# Shaping a minibinder against CutA

A tryptophan on one strand of CutA, a divalent cation tolerance protein from Actinomycetes, offers a broad aromatic surface for a binder to rest against. Our starting point is a 76-residue minibinder modelled against this site.

Target sequence: MSDLCEVVITAPDPDWLLAFTRKLVERHLCSAAHNFAPIQSVYRWNDQVNERQEGRASLHTRTELVADIVRLAEQEHPYQVPSISTRPINGGNPTYLQWIRDETKPASPDTATGGSSTAT

Starting binder: QDELLGEEENEDFLLRIYRTEKGNYLIEVTDKKTEQVAVIFMKEKEQLPEVAANLKLNGQSEEAIQAVVKFFEENQ

Structure prediction before any mutation:
């Protein structure tokens, strides 16, 4: 069952990310978004340990809506490059999983809605 | 309406790189073992180090990250 996924978004500005995820919920592009307090990321790059503060959000949605989320992110802030990753939701409480579907637009090729469910 | 610029697939990952209608690059990497998908925009080649860092922070393999870097180095 991989029609549903968790989408994790990080972005340099936590306030931008909060506003962005609010828009996602309002437009039924995800069922809910969990915005974290700003995080500290620590990683090795160019043989050095690097640190940066950023915003992080976790949300649940239909896998087919990820493309719409990505395009909206490009429209809103092309220079604040959010990192978007997804992982499939492979199980869980059936009532909760159905709630995710009920709160998001079905990815139907028949409706031909903007770039989210192309009929190809 | 994005234009596919490149694709690399093996048993470990699927990489697709697109040119968007706004003139950005959209980089999509699927890890086949974890089924994680990372999607990152890049407007200019100078952002490639940040893109690579974001891919690493999102759990993509070093092989996948190097495939992204190599694509832009060889096609510029």
């Amino acid at each position: 069952m991989s029609d549903l996924c968790e989408v994790v978004i990080t972005a340099p500005d936590p306030d931008w990310l909060l506003a962005f995820t609010r828009k996602l919920v309002e437009r039924h592009l995800c069922s809910a978004a969990h915005n974290f307090a700003p995080i500290q990321s620590v990683y090795r790059w160019n043989d050095q340990v690097n640190e940066r503060q950023e915003g992080r959000a976790s949300l649940h949605t239909r896998t087919e809506l990820v493309a719409d989320i990505v395009r909206l992110a490009e429209q809103e802030h092309p220079y604040q490059v959010p990192s978007i990753s997804t992982r499939p939701i492979n199980g869980g409480n059936p009532t909760y999983l159905q709630w995710i579907r009920d709160e998001t637009k079905p990815a139907s090729p028949d409706t031909a809605t903007g770039g989210s469910s192309t009929a190809t | 309406q994005d234009e596919l610029l490149g694709e690399e697939e093996n048993e470990d990952f699927l990489l697709r790189i697109y040119r968007t209608e706004k003139g950005n690059y959209l980089i999509e990497v699927t890890d086949k073992k974890t089924e994680q998908v990372a999607v990152i925009f890049m407007k200019e080649k100078e952002q490639l180090p940040e893109v690579a860092a974001n891919l690493k922070l999102n759990g993509q393999s070093e092989e996948a990250i190097q495939a992204v870097v190599k694509f832009f180095e060889e096609n510029q």

Every structure and outcome here is a model's prediction, and none has been checked by experiment.

The tryptophan is target W45, which together with Y43 and R52 meets the binder's first helix. The binder's fourth strand pairs with the target backbone at I84 and T86, while side chains from the binder's sheet cover V70 and E74 on a target helix. All mutations are in the binder, and each mutant is built on and compared with the working design, the most favorable sequence up to that point.

## F41I

F41I outperforms the starting design in silico. On the binder's fourth strand, phenylalanine lies against target V70 and E74, and isoleucine keeps the same partners. The contacts alone do not explain the gain, though a compact, β-branched side chain generally suits a strand. This mutant becomes the working design.

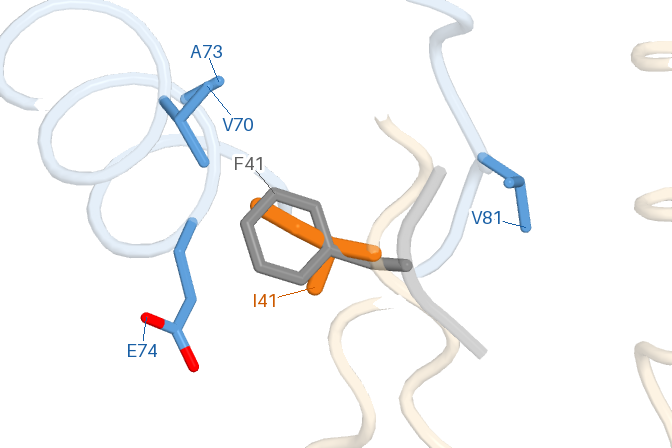
F41I near target V70, A73, E74 and V81, with the old side chain gray, the new one orange and target residues blue. Dashes in these pictures mark polar contacts in a single prediction; the text counts only contacts that most of the models share.

## K22Y + N24Q + E35V

K22Y + N24Q + E35V is computed to be strongly unfavorable. Beforehand, binder K22 and N24 meet target E74, the asparagine through a hydrogen bond, and binder E35 rests against target P88. The mutant cannot be placed reliably, so its contacts are unknown. Removing a positive charge and lengthening a hydrogen-bonding side chain beside E74 could both hurt, but neither is tested separately.

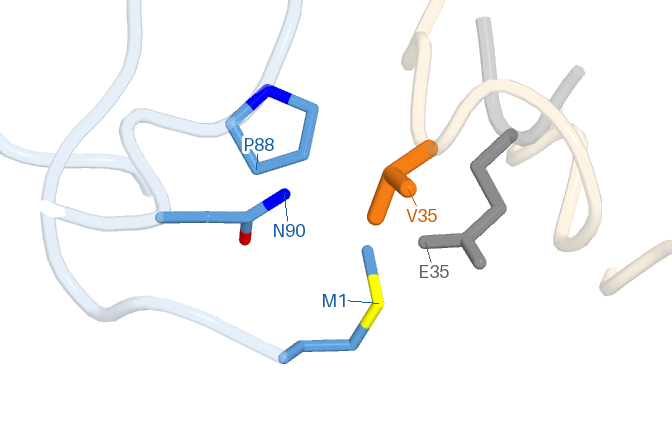
E35V with target M1, P88 and N90.

## A53E

A53E underperforms in silico. The alanine, on the binder's first helix, touches target Y43; with the longer, charged glutamate, the model no longer settles on a trustworthy binding arrangement. That leaves no contacts to explain the loss, and the working design keeps alanine.

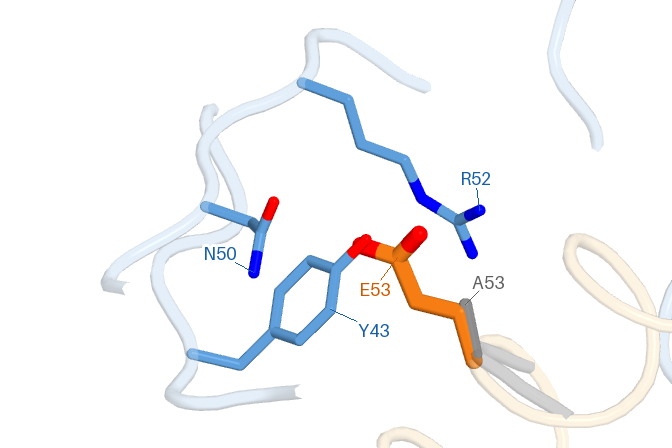
A53E laid onto the earlier design's pose, near target Y43, N50 and R52.

## E35W + A38V + K56N

E35W + A38V + K56N is computed to be roughly neutral. Tryptophan meets target P88 as glutamate did, and binder position 38 still only grazes target I84 and S85. Asparagine gives up the lysine's faint contact with target R44 and W45, and binder N24 loses its packing against E74. The added hydrophobic bulk finds no new partner, and the mutations are not kept.

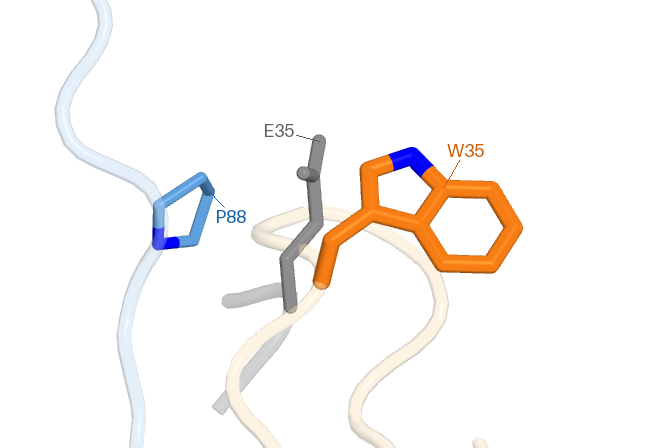
E35W beside target P88.

## V37T + V39I + A53E

V37T + V39I + A53E outperforms the working design by a wide margin in silico. Binder positions 37 and 39 retain their backbone hydrogen bonds to target T86 and I84, and the slightly larger I39 still covers V70. Where alanine merely touched target Y43, E53 hydrogen-bonds to it and lies against both Y43 and W45. Binder L57 loses contact with target S41.

A53E was unfavorable alone, so its value appears to depend on context. Perhaps the strand mutations seat the binder so that the glutamate can reach the tyrosine hydroxyl. All three are carried forward.

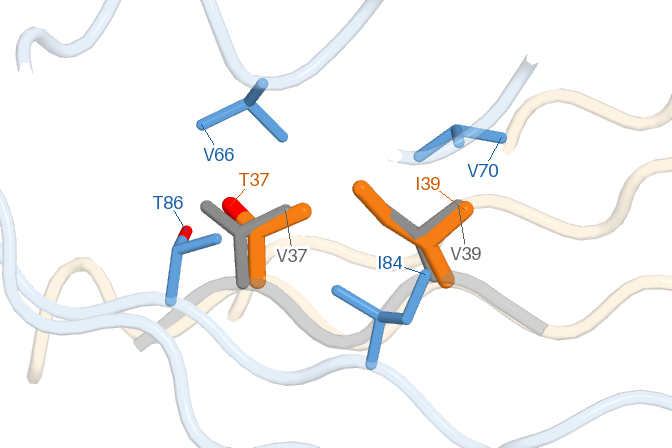
V39I and V37T with target V66, V70, I84 and T86.

## N24P + K43R + A52P

N24P + K43R + A52P underperforms badly in silico. P24 touches target E74 but cannot supply the asparagine's hydrogen bond. Binder loop residue 43 moves from target Y79 to P78, bonding to its backbone, while binder P52 stays against W45 and I41 gains contact with A73. Proline lacks a backbone NH, so placing it in both a strand and a helix may strain the binder's fold.

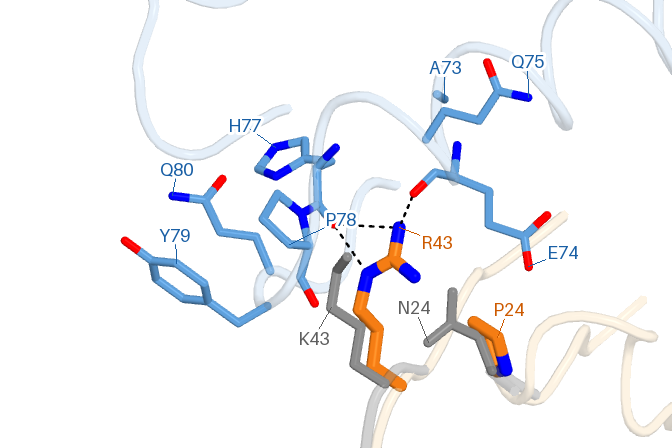
K43R and N24P near target E74, P78 and Y79.

## N24S

On its own, N24S is computed to be unfavorable. Serine still hydrogen-bonds to target E74, and binder I41 picks up target A73, so the contacts offer no clear cause. The longer asparagine may reach the carboxylate with better geometry, and it stays.

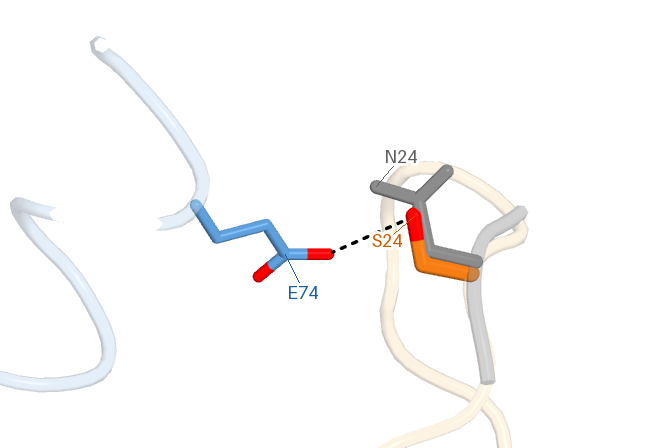
N24S beside target E74.

## K22R + Q47E + K56Y

K22R + Q47E + K56Y is computed to be favorable. In a binder loop, arginine extends the lysine's contact with target E74 to Q75 while keeping a positive charge near the acid. Tyrosine replaces lysine against target W45, offering one ring to another. Binder position 47 stays peripheral, brushing target V81 instead of Y79. The arginine and tyrosine are plausible contributors, although their effects are not separated, and all three mutations join the working design.

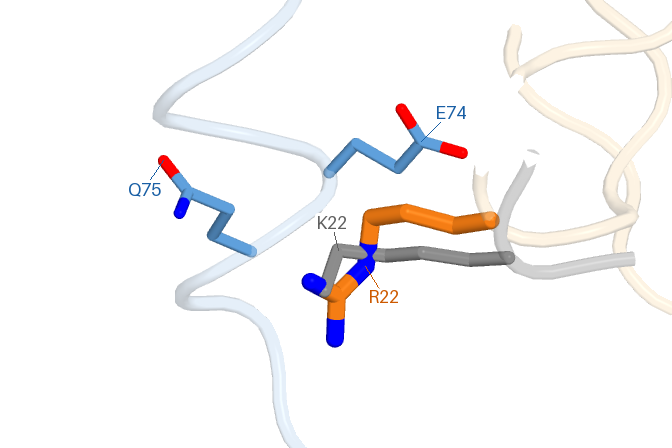
K22R with target E74 and Q75.

## Q36F + N54I + L57I

The computed effect of Q36F + N54I + L57I is heavily unfavorable. Binder Q36 hydrogen-bonds to target S85 and R87, whereas phenylalanine can only lean on them. I54 trades the asparagine's hydrogen bond to target R52 for contact with V81. Position 57 still meets target Y43, but binder N58 loses S85. Stripping polar partners from this polar stretch of the target probably accounts for some of the drop.

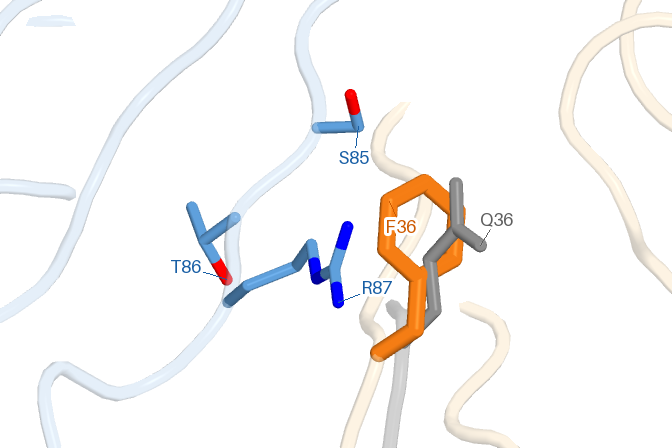
Q36F beside target S85, T86 and R87.

## N24S + Q36F + K43R

N24S + Q36F + K43R also underperforms in silico. Binder R43 goes beyond the lysine's simple contact with target H77, hydrogen-bonding to the backbone at E74, H77, Y79 and Q80, and S24 keeps the bond to E74. However, F36 forfeits the bonds to target S85 and R87, and binder N54 loses its bond to R52. New hydrogen bonds at a flexible loop need not repay losses elsewhere.

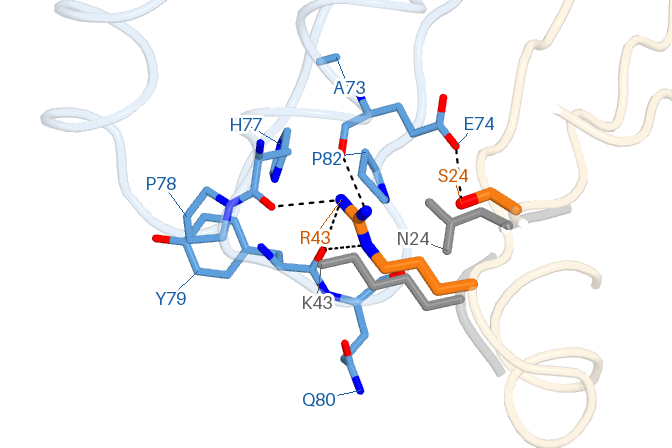
K43R and N24S near target E74, H77, Y79 and Q80.

## L26F + E53G + L57V

In silico, L26F + E53G + L57V underperforms severely. In the working design, binder L26 covers target V70, E53 engages Y43 and W45, and L57 lies against Y43. The mutant's position on the target is too uncertain to read. Glycine removes the side chain that bonds to Y43, and both glycine and valine tend to weaken helices, so this part of the binder may lose its shape.

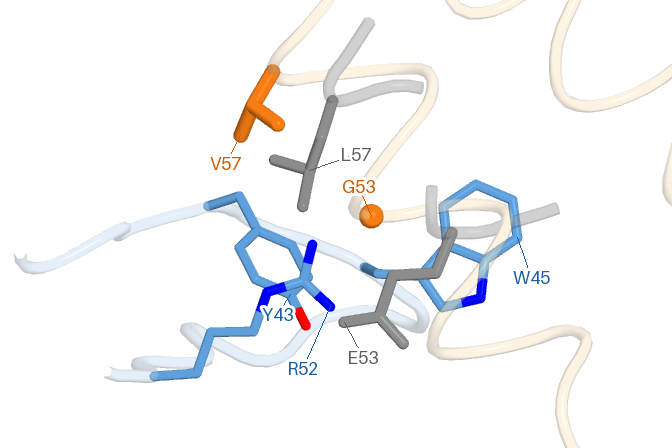
E53G and L57V with target Y43, W45 and R52.

## L57I

Even the conservative L57I is computed to be unfavorable. Isoleucine touches target Y43 as leucine does, but elsewhere binder L26 loses contact with V70. Branching close to the helix backbone may shift how the binder sits, so leucine is retained.

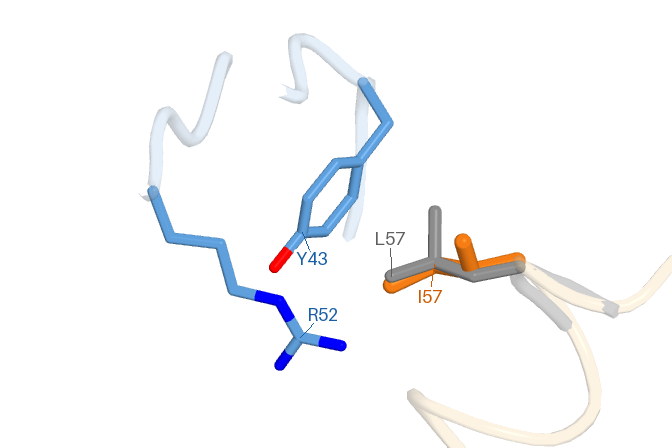
L57I near target Y43 and R52.

## R22N + Q36L + E53Y

R22N + Q36L + E53Y proves strongly unfavorable in the computation. N22 hydrogen-bonds to target E74 but gives up the charge and the reach to Q75. L36 touches target R87 without the glutamine's hydrogen bonds, and Y53 touches Y43 without the glutamate's hydrogen bond or its W45 contact. Binder N58 gains bonds to target S83 and S85, which apparently do not offset these losses.

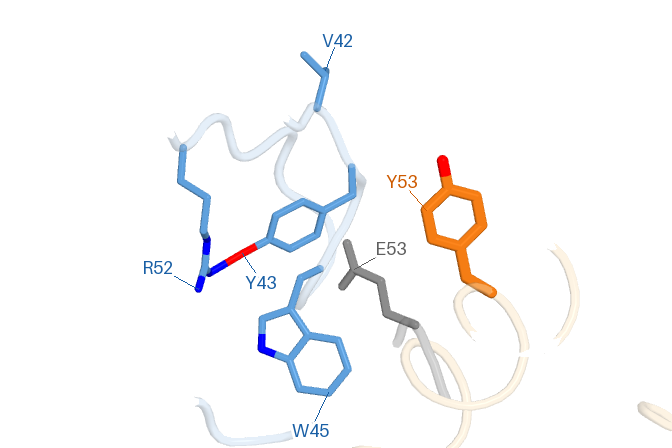
E53Y with target V42, Y43, W45 and R52.

## L26M + A52R + N54Q

L26M + A52R + N54Q underperforms the working design in silico. Methionine only skims target V70, which leucine covered, and Q54 loses the asparagine's hydrogen bond to target R52. The binder's new arginine stays against W45, as alanine did. Binder E50 and E53 form salt bridges with target R52, and N58 bonds to S83, yet the close fit of the original side chains may matter more than these additions.

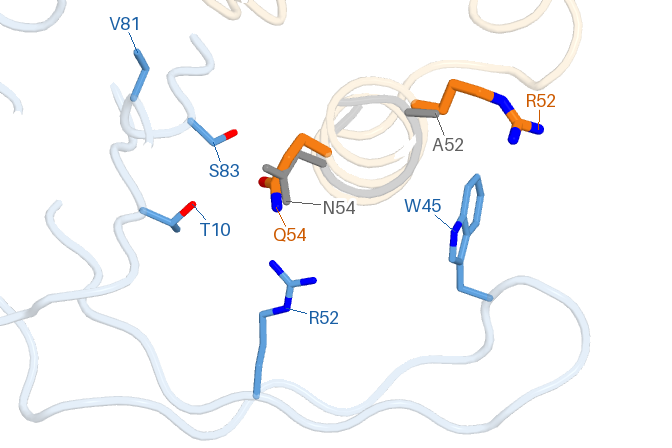
N54Q and A52R near target W45, R52, V81 and S83.

## Q36Y + I39V + E47K

A large unfavorable change is computed for Q36Y + I39V + E47K. Tyrosine keeps a hydrogen bond to target R87 but not to S85. Valine preserves the backbone pairing and V70 contact while losing the packing that I39 makes against I84 in the working design. K47 drifts clear of the target. Binder K43 gains target P78 and N58 bonds to S85, but the looser fit along the paired strands may outweigh both.

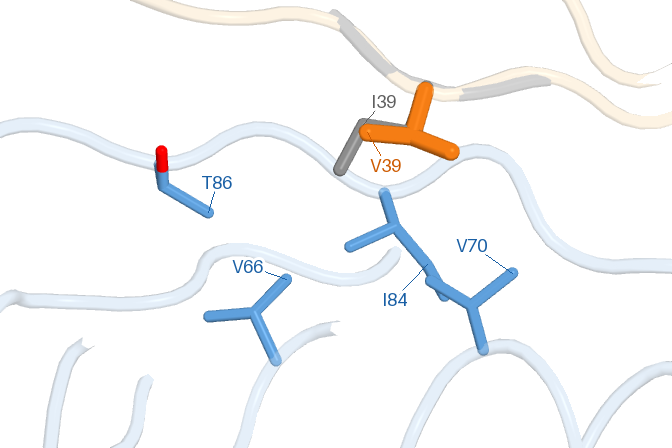
I39V with target V66, V70, I84 and T86.

## T37V + E53A + Y56K

T37V + E53A + Y56K, which restores three starting residues, underperforms sharply in silico. V37 keeps the backbone bond to target T86, and A53 and K56 both still touch W45, but the hydrogen bond from position 53 to Y43 disappears. Binder L26 also loses V70 and Q36 loses its S85 bond, while N58 gains one to S83. The result supports T37, E53 and Y56 as a group without ranking them.

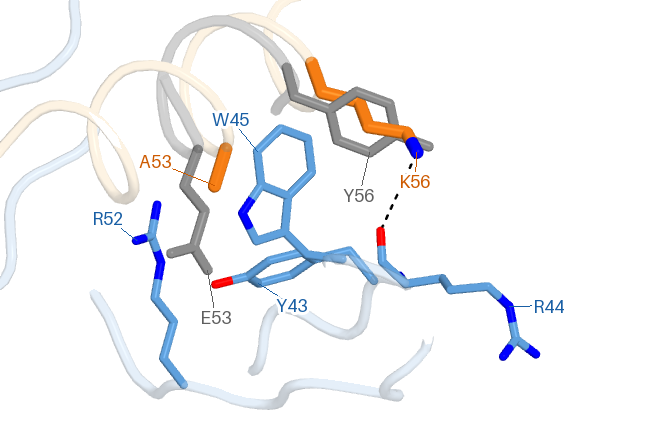
E53A and Y56K with target Y43, R44, W45 and R52.

## Q36F

Q36F by itself is computed to be unfavorable. The ring rests against target R87, but the glutamine's hydrogen bonds to S85 and R87 are gone. Isolating the mutation supports the inference that this position needs a polar side chain, and glutamine stays.

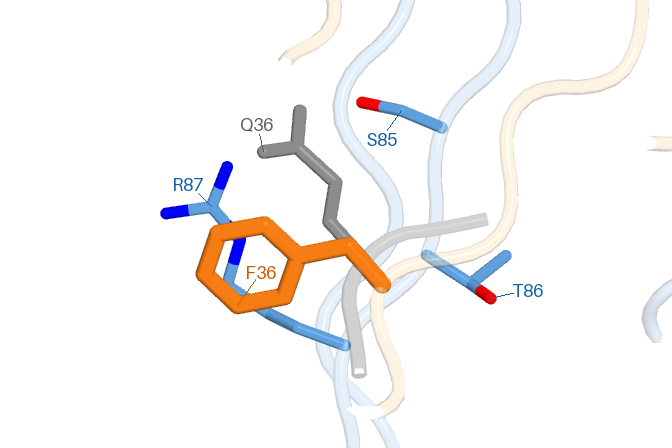
Q36F alone, beside target S85, T86 and R87.

## The final design

The best design overall carries K22R + V37T + V39I + F41I + Q47E + A53E + K56Y. It far outperforms the starting binder in silico, and its interface is predicted with confidence.

Final binder: QDELLGEEENEDFLLRIYRTERGNYLIEVTDKKTEQTAIIIMKEKEELPEVAENLYLNGQSEEAIQAVVKFFEENQ

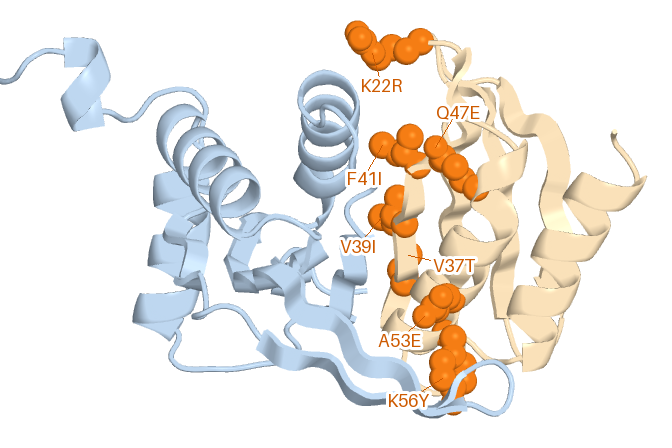
The final complex, with the target pale blue, the binder pale orange and side chains that differ from the start shown as orange spheres.

## What CutA wants from a binder

The predictions favor a binder strand that pairs with target I84 and T86, with branched aliphatic side chains, binder I39, I41 and L26, covering target V70. Along that strand, Q36 supplies hydrogen bonds to target S85 and R87 that phenylalanine cannot replace. Target E74 is best met by polar partners, binder T20 and N24, with R22 alongside.

At target Y43 and W45, the favored helix presents E53 to the tyrosine, L57 against its ring and Y56 against the tryptophan, while N54 bonds to target R52. E53 is favored only in the designs that also carry T37 and I39.

The predictions argue against hydrophobic replacements for these hydrogen-bonding residues, and against serine at 24 or isoleucine at 57. Mutants that put proline or glycine into the binder's strands or helix also fare poorly, though always alongside other mutations. Extra hydrogen bonds or salt bridges elsewhere do not rescue the mutants that disturb these central contacts.